Tuning a helical minibinder against a Brachyspira DUF3221 protein

The target was a DUF3221 domain-containing protein from Brachyspira, possibly a single domain of it. The site lay mostly on beta strands, mixing hydrophobic side chains with a few charged ones.

Target sequence: MKKLIKPFLTIFILISLIACNNTLNKVKGKTYANEQSASIVAFKGKIAYLMMGGMEIGEVELAAKYKNKLVYVKENIDYYYVFILEGNTLYGRYMPLYQIGYIGGIKNIEIDDSFIPLKLVK

Starting binder, 71 residues: MSEEERIETFLKTIKRLLKKNKKAAKYGSKKEKKRAKKALKLLTIAVAIVFDVDEDDEELHKFLDEYAEED

In silico complex, binder last:
Amino acid sequence: MKKLIKPFLTIFILISLIACNNTLNKVKGKTYANEQSASIVAFKGKIAYLMMGGMEIGEVELAAKYKNKLVYVKENIDYYYVFILEGNTLYGRYMPLYQIGYIGGIKNIEIDDSFIPLKLVK
Amino acid sequence: MSEEERIETFLKTIKRLLKKNKKAAKYGSKKEKKRAKKALKLLTIAVAIVFDVDEDDEELHKFLDEYAEED
Repeated sequence: MKKLIKPFLTIFILISLIACNNTLNKVKGKTYANEQSASIVAFKGKIAYLMMGGMEIGEVELAAKYKNKLVYVKENIDYYYVFILEGNTLYGRYMPLYQIGYIGGIKNIEIDDSFIPLKLVK
Repeated sequence: MSEEERIETFLKTIKRLLKKNKKAAKYGSKKEKKRAKKALKLLTIAVAIVFDVDEDDEELHKFLDEYAEED
């Protein structure tokens, strides 16, 4: 028993480090789209390029992250762009600046009918 | 869906958006032209990321120009 615990702990630590991906790393270099709503987000990492509803939002920058949730912002725009990753589906919406503060921060944002499902392209 | 099928679906959406924004960039109001040119740039960047090429890649731009003109 004791002989096997040490190698299992080492393997578990290595697996945890390898499997301990943050959502930012999972989306880096990937594009998600919803063809019906003409919505596209292409991630380079902390920078992403966003179109929502066929409307060019442009270059957005990561402002916060928590578990499977990412929040991007654009300078001089009063909205947060929220993305929640579940498998190969990225759920996206925008929220007024004041709304995140009112609900107590990113950790309290949950997927609902206001989110657009974006599917992984590549 | 396979990766190839997802990319094909994405490119069909790109074609539609390229056509729409090329029309707006040519025939739109001053504000519509400006917004359309920004949208065209964003669409190019998104495809560049999907194909893992530079957004300034000459063959990418040639492909998108030809693709937007397909029926």

All structures and outcomes here were computed, and none was checked by experiment. The starting binder met the site with helices 1 and 2. It served as the first template, meaning the best design so far, and substitutions were carried forward only when they improved on the template.

Trial 1 made L42Q+A46L in helix 2. Binder L42 lay against target Y49, L50, M51, E56 and G58, while A46 grazed target T31, I40 and A42. Predicted affinity fell sharply, with no reliable binding mode. A polar glutamine may have suited that largely hydrophobic patch poorly.

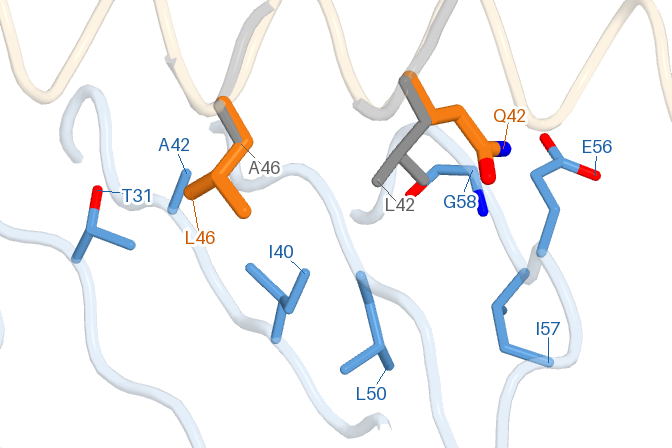
L42Q+A46L laid onto the template's pose near target I40, L50 and E56, with old side chains gray, new ones orange and target residues blue. The close-ups each come from a single predicted structure, whose polar contacts are dashed; the text goes by what most predictions agree on, which may be fewer bonds.

In trial 2, R16F+A46G replaced an arginine hydrogen-bonded to the backbone of target E35, along with the lightly engaged alanine. There was a large fall in predicted affinity, and the binder's placement became uncertain. Phenylalanine cannot make that bond, and glycine may have loosened helix 2.

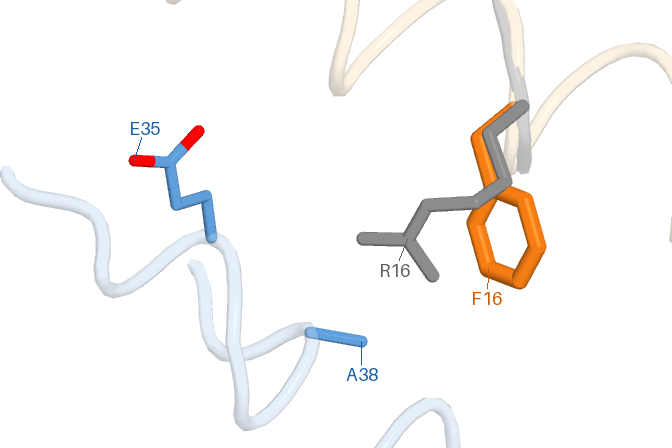
R16F overlaid on the template near target E35 and A38.

Trial 3, F10R+A46D, changed that alanine and a ring resting on target T31, A33, I40 and V121. Predicted affinity dropped steeply, leaving no trustworthy complex. Burying charges beside target I40 was probably costly.

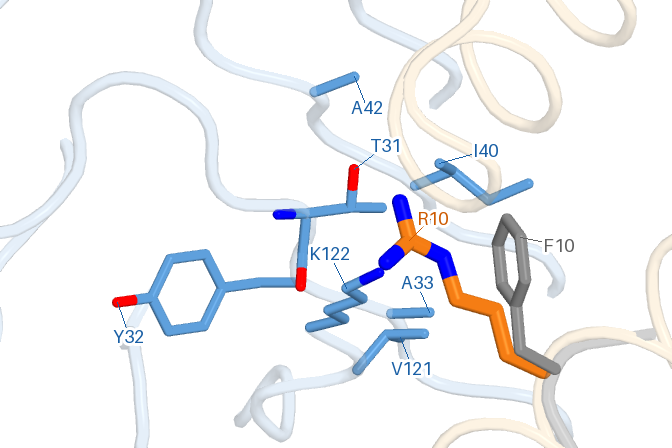
F10R overlaid on the template near target A33, I40 and V121.

A39Y+I49K came in trial 4. Binder A39 skimmed target M51 and E56, and I49 contacted target G29, A42, K44 and Y49. Predicted affinity fell far, and no convincing arrangement emerged. The new lysine may have been repelled by target K44.

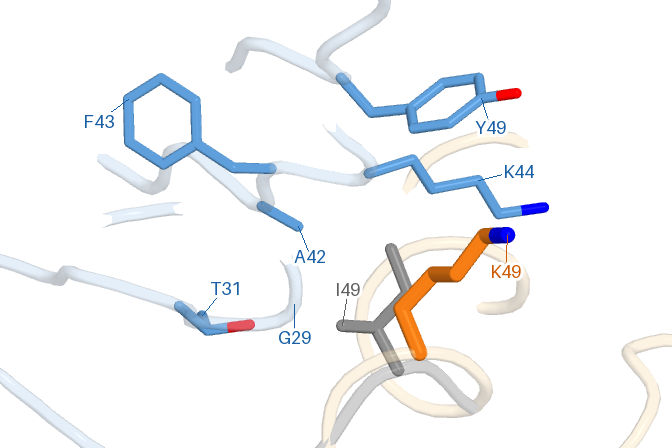
I49K overlaid on the template near target A42, K44 and Y49.

Trial 5 tried R35K+V50L. Binder R35 brushed target M55, while V50 sat against target T31, V121 and K122, its backbone hydrogen-bonded to that lysine. Predicted affinity fell heavily. No dependable complex remained to explain why such conservative substitutions cost so much.

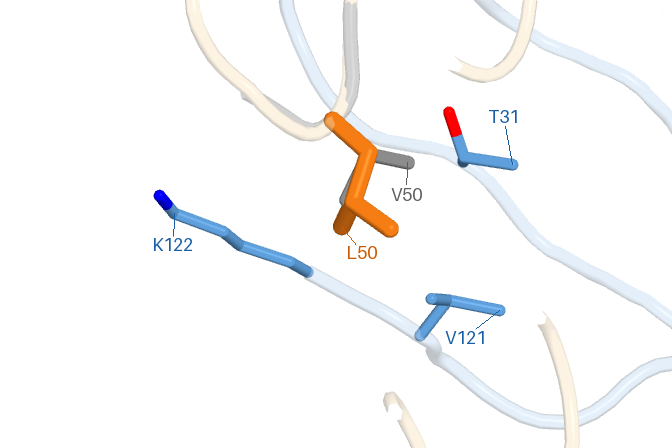
V50L overlaid on the template near target T31, V121 and K122.

In trial 6, K38Q+I45V altered residues leaning on target E56 and Y49, respectively. Predicted affinity plunged, and the docking was unresolved. Losing a charge near the glutamate or a carbon against the ring could have contributed.

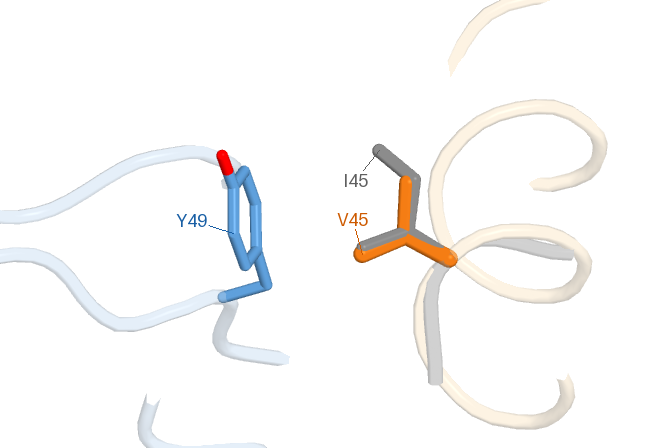
I45V overlaid on the template beside target Y49.

Trial 7 was R6S+E66K. Binder R6 hydrogen-bonded to the backbone of target L120 and V121, whereas E66, in helix 3, had no lasting target contact. Predicted affinity fell greatly, without a well-defined complex. Serine was probably too short to reach that backbone.

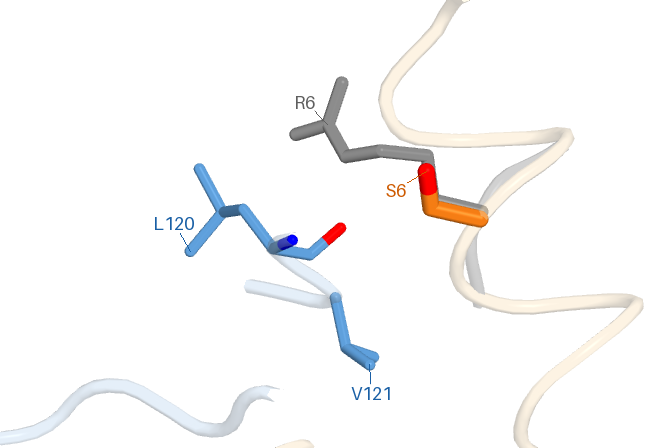
R6S overlaid on the template near target L120 and V121.

Trial 8, E3K+I14F, replaced a glutamate touching target K122 and an isoleucine just reaching target I40. A steep fall in predicted affinity followed, with the binder's orientation unclear. Repulsion between the lysines or crowding by the ring was plausible.

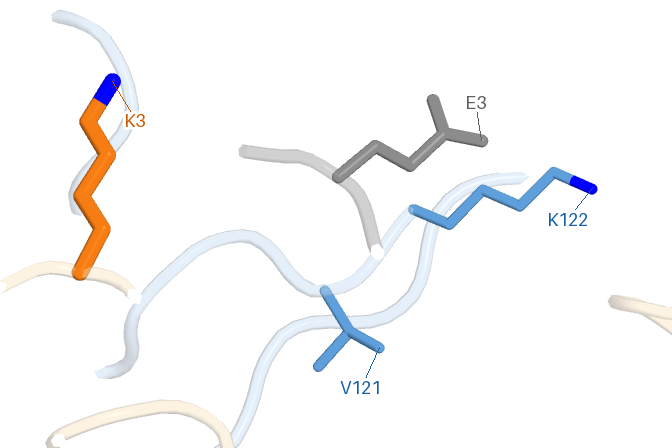
E3K overlaid on the template near target V121 and K122.

In trial 9, E3D+I45N revisited the contacts with target K122 and Y49. Predicted affinity fell markedly, and no credible binding mode remained. Aspartate kept the charge with less reach, and asparagine presumably covered the tyrosine less well.

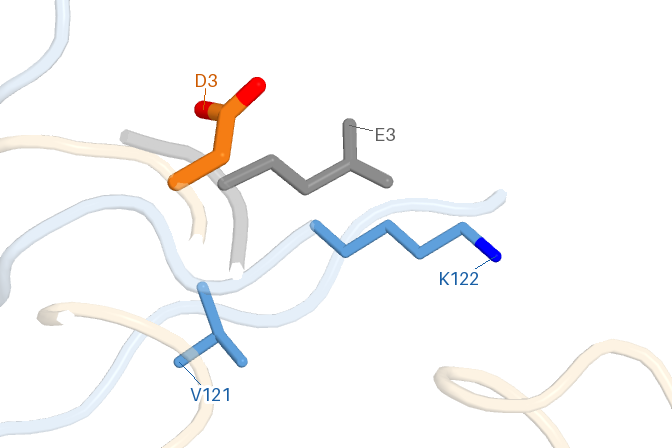
E3D overlaid on the template near target V121 and K122.

Trial 10 made A39N+L42F, where the alanine had skimmed target M51 and E56 and the leucine had covered the patch around target Y49 and M51. Predicted affinity rose sharply, and this became the template. Binder N39 settled against target M51 and hydrogen-bonded to the backbone of G54 and E56. Binder F42 reached target I40 but not G58, and F10 left target T31. The new hydrogen bonds may have anchored helix 2, although neither substitution was tested alone.

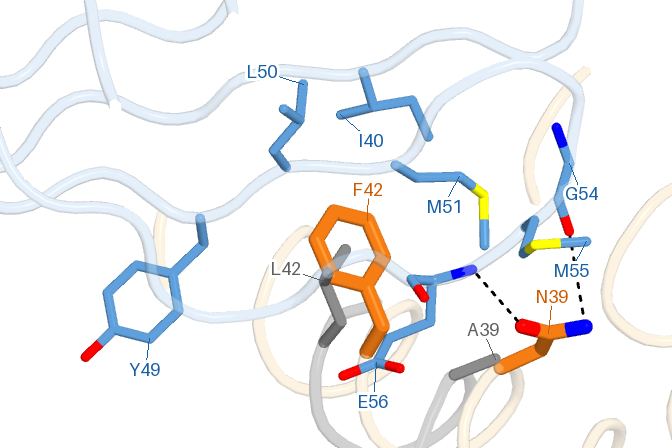
A39N+L42F with target I40, Y49, M51, G54 and E56.

In trial 11, R16H+I45D changed the arginine bonded to target E35 and the isoleucine on target Y49. Predicted affinity fell a long way, and the binder could not be placed reliably. Histidine probably lacked the reach, and aspartate the hydrophobic surface.

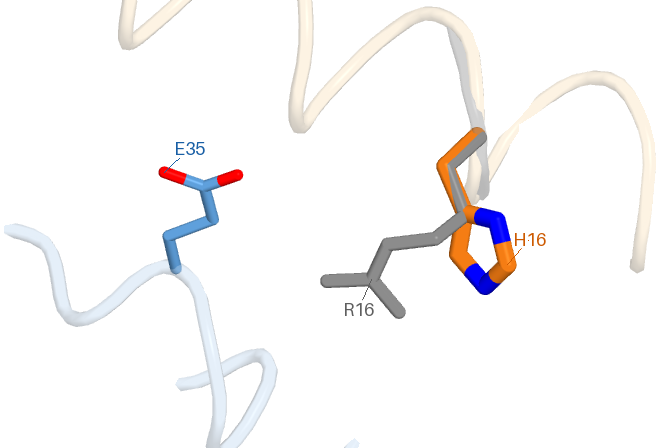
R16H overlaid on the template beside target E35.

Trial 12, N39A+V50A, removed the hydrogen-bonding asparagine and trimmed the valine on target T31, V121 and K122. The fall in predicted affinity was large. Both alanines made only glancing contact, and binder R6 lost its bond to target V121. New contacts from binder F10 and F51 to target T31 and K122 apparently could not compensate.

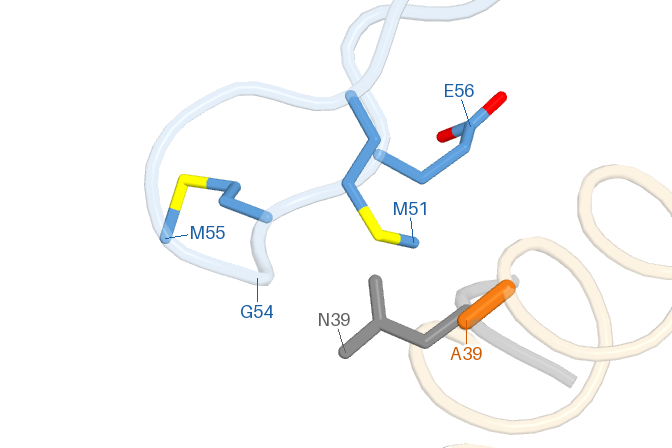
N39A with target M51, G54 and E56.

Trial 13 introduced T13F+A46F, where the threonine had touched target E35 and the alanine had scarcely met target I40. Predicted affinity rose, and both substitutions entered the template. Binder F13 spanned target E35, A38 and I40, while F46 covered target I40, V41, A42, Y49, L50 and M51. Binder R16 gained a salt bridge to target E35, though binder L17 and F42 gave up some contacts. The rings likely buried hydrophobic surface that had been underused.

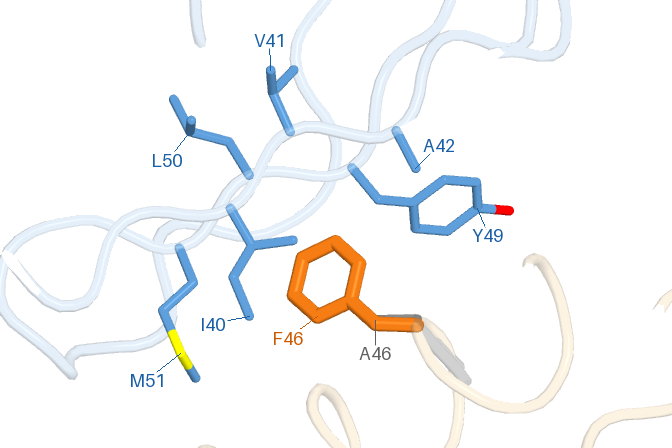
A46F with target I40, V41, A42, Y49, L50 and M51.

In trial 14, F46Y+V50Q altered that broadly packed ring and the valine beside target T31, V121 and K122. Predicted affinity fell sharply. Binder Y46 hydrogen-bonded to target E56 and the backbone of L50 and M51, but left V41 and A42. Binder Q50 lost target T31, and the R16 salt bridge disappeared. The new bonds may not have repaid the lost packing and the cost of stripping water from polar groups.

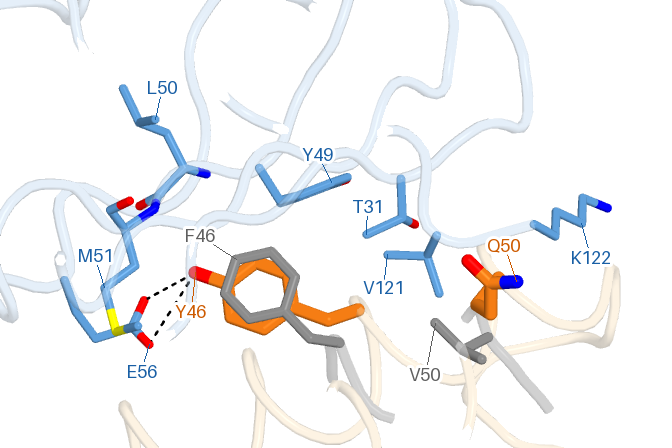
F46Y+V50Q with target L50, M51, E56, V121 and K122.

Trial 15, F13W+N39A, replaced the ring on target E35, A38 and I40 and the asparagine bonded to target G54 and E56. Predicted affinity dropped far below the template's. Binder W13 added target N34 and M51, but A39 merely brushed target E56, and binder R35, K38 and F42 each lost contact with part of the site. A second large fall involving N39A suggested that the asparagine mattered, without clearing the tryptophan.

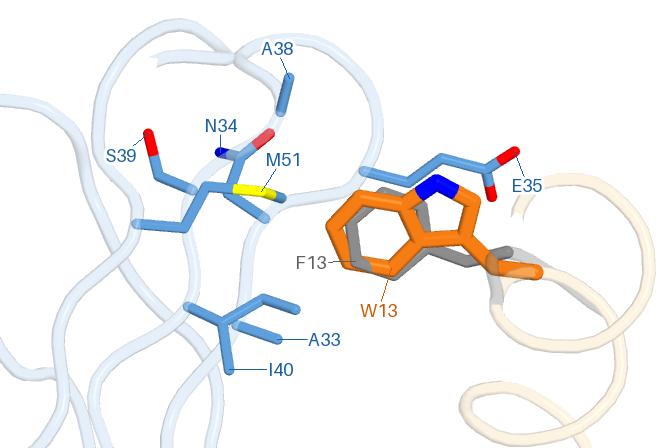
F13W with target N34, E35, A38, I40 and M51.

Trial 16 made F13M+F42L, replacing the same helix 1 ring and another then lying on target Y49, E56 and G58. Predicted affinity rose, giving a new template. Binder M13 kept the ring's contacts and added target N34, while L42 added target M51. Binder L17 regained target A38, although the R16 salt bridge was lost. Slimmer side chains perhaps fitted better around binder F46.

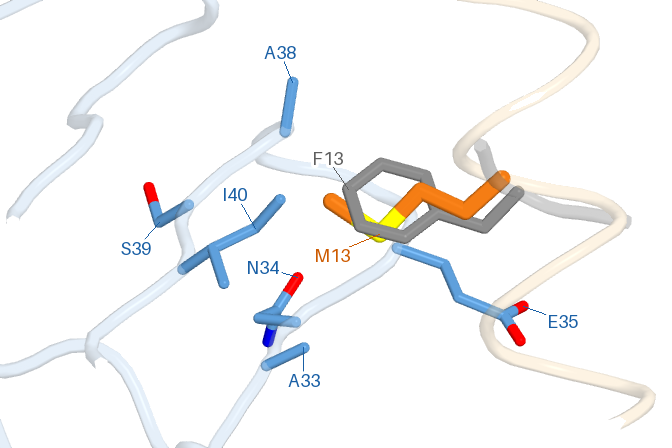
F13M with target N34, E35, A38 and I40.

In trial 17, F46V+V50D changed the ring spanning target I40 and Y49 and the valine by target V121. Predicted affinity fell steeply, with no reliable complex. Valine probably left the patch underfilled, and aspartate may have buried a charge.

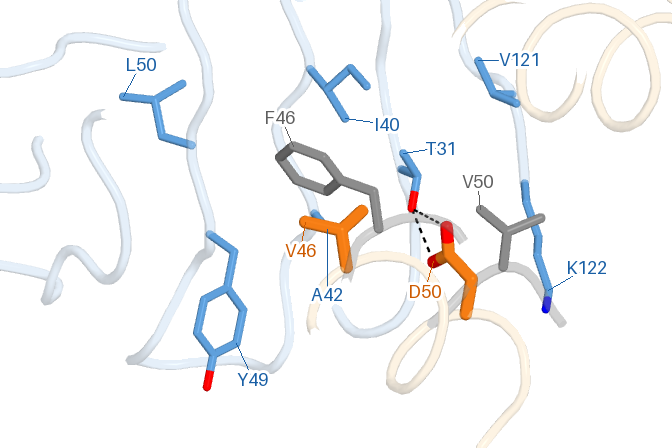
F46V+V50D overlaid on the template near target T31, I40, Y49 and V121.

The best design came from trial 16. It carried T13M+A39N+A46F relative to the start, with position 42 back to leucine, and its predicted affinity had risen greatly, with a confidently modelled interface.

Final sequence: MSEEERIETFLKMIKRLLKKNKKAAKYGSKKEKKRAKKNLKLLTIFVAIVFDVDEDDEELHKFLDEYAEED

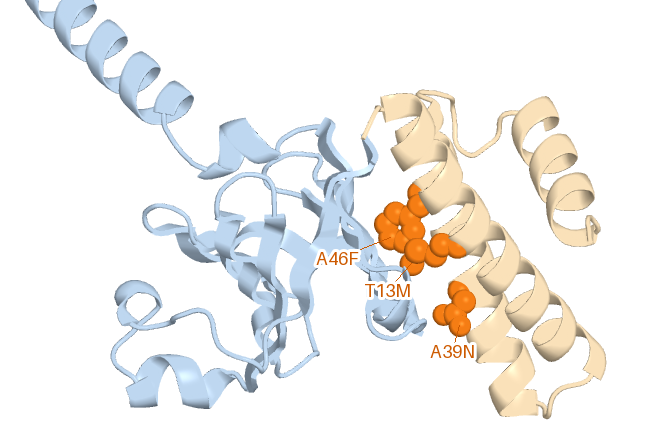
The final complex, with the target pale blue, the binder pale orange and side chains differing from the start as orange spheres.

The predictions favored a hydrophobic face on binder helix 2, with phenylalanine at 46 over target I40, Y49 and M51, flanked by aliphatic L42, L43, I45, I49 and V50. Helix 1 extended that face with F10, a flexible M13 and L17. Around it, they favored polar side chains that reached the target's backbone: N39 to target G54 and E56, R6 to target L120 and V121, and R16 to target E35. Binder E3 and K38 lay against the oppositely charged target K122 and E56. Since substitutions always came in pairs, single-position preferences remained inferences, but the predictions argued against polar or charged groups in the hydrophobic face, shortening the backbone-binding residues, and replacing I45 or V50.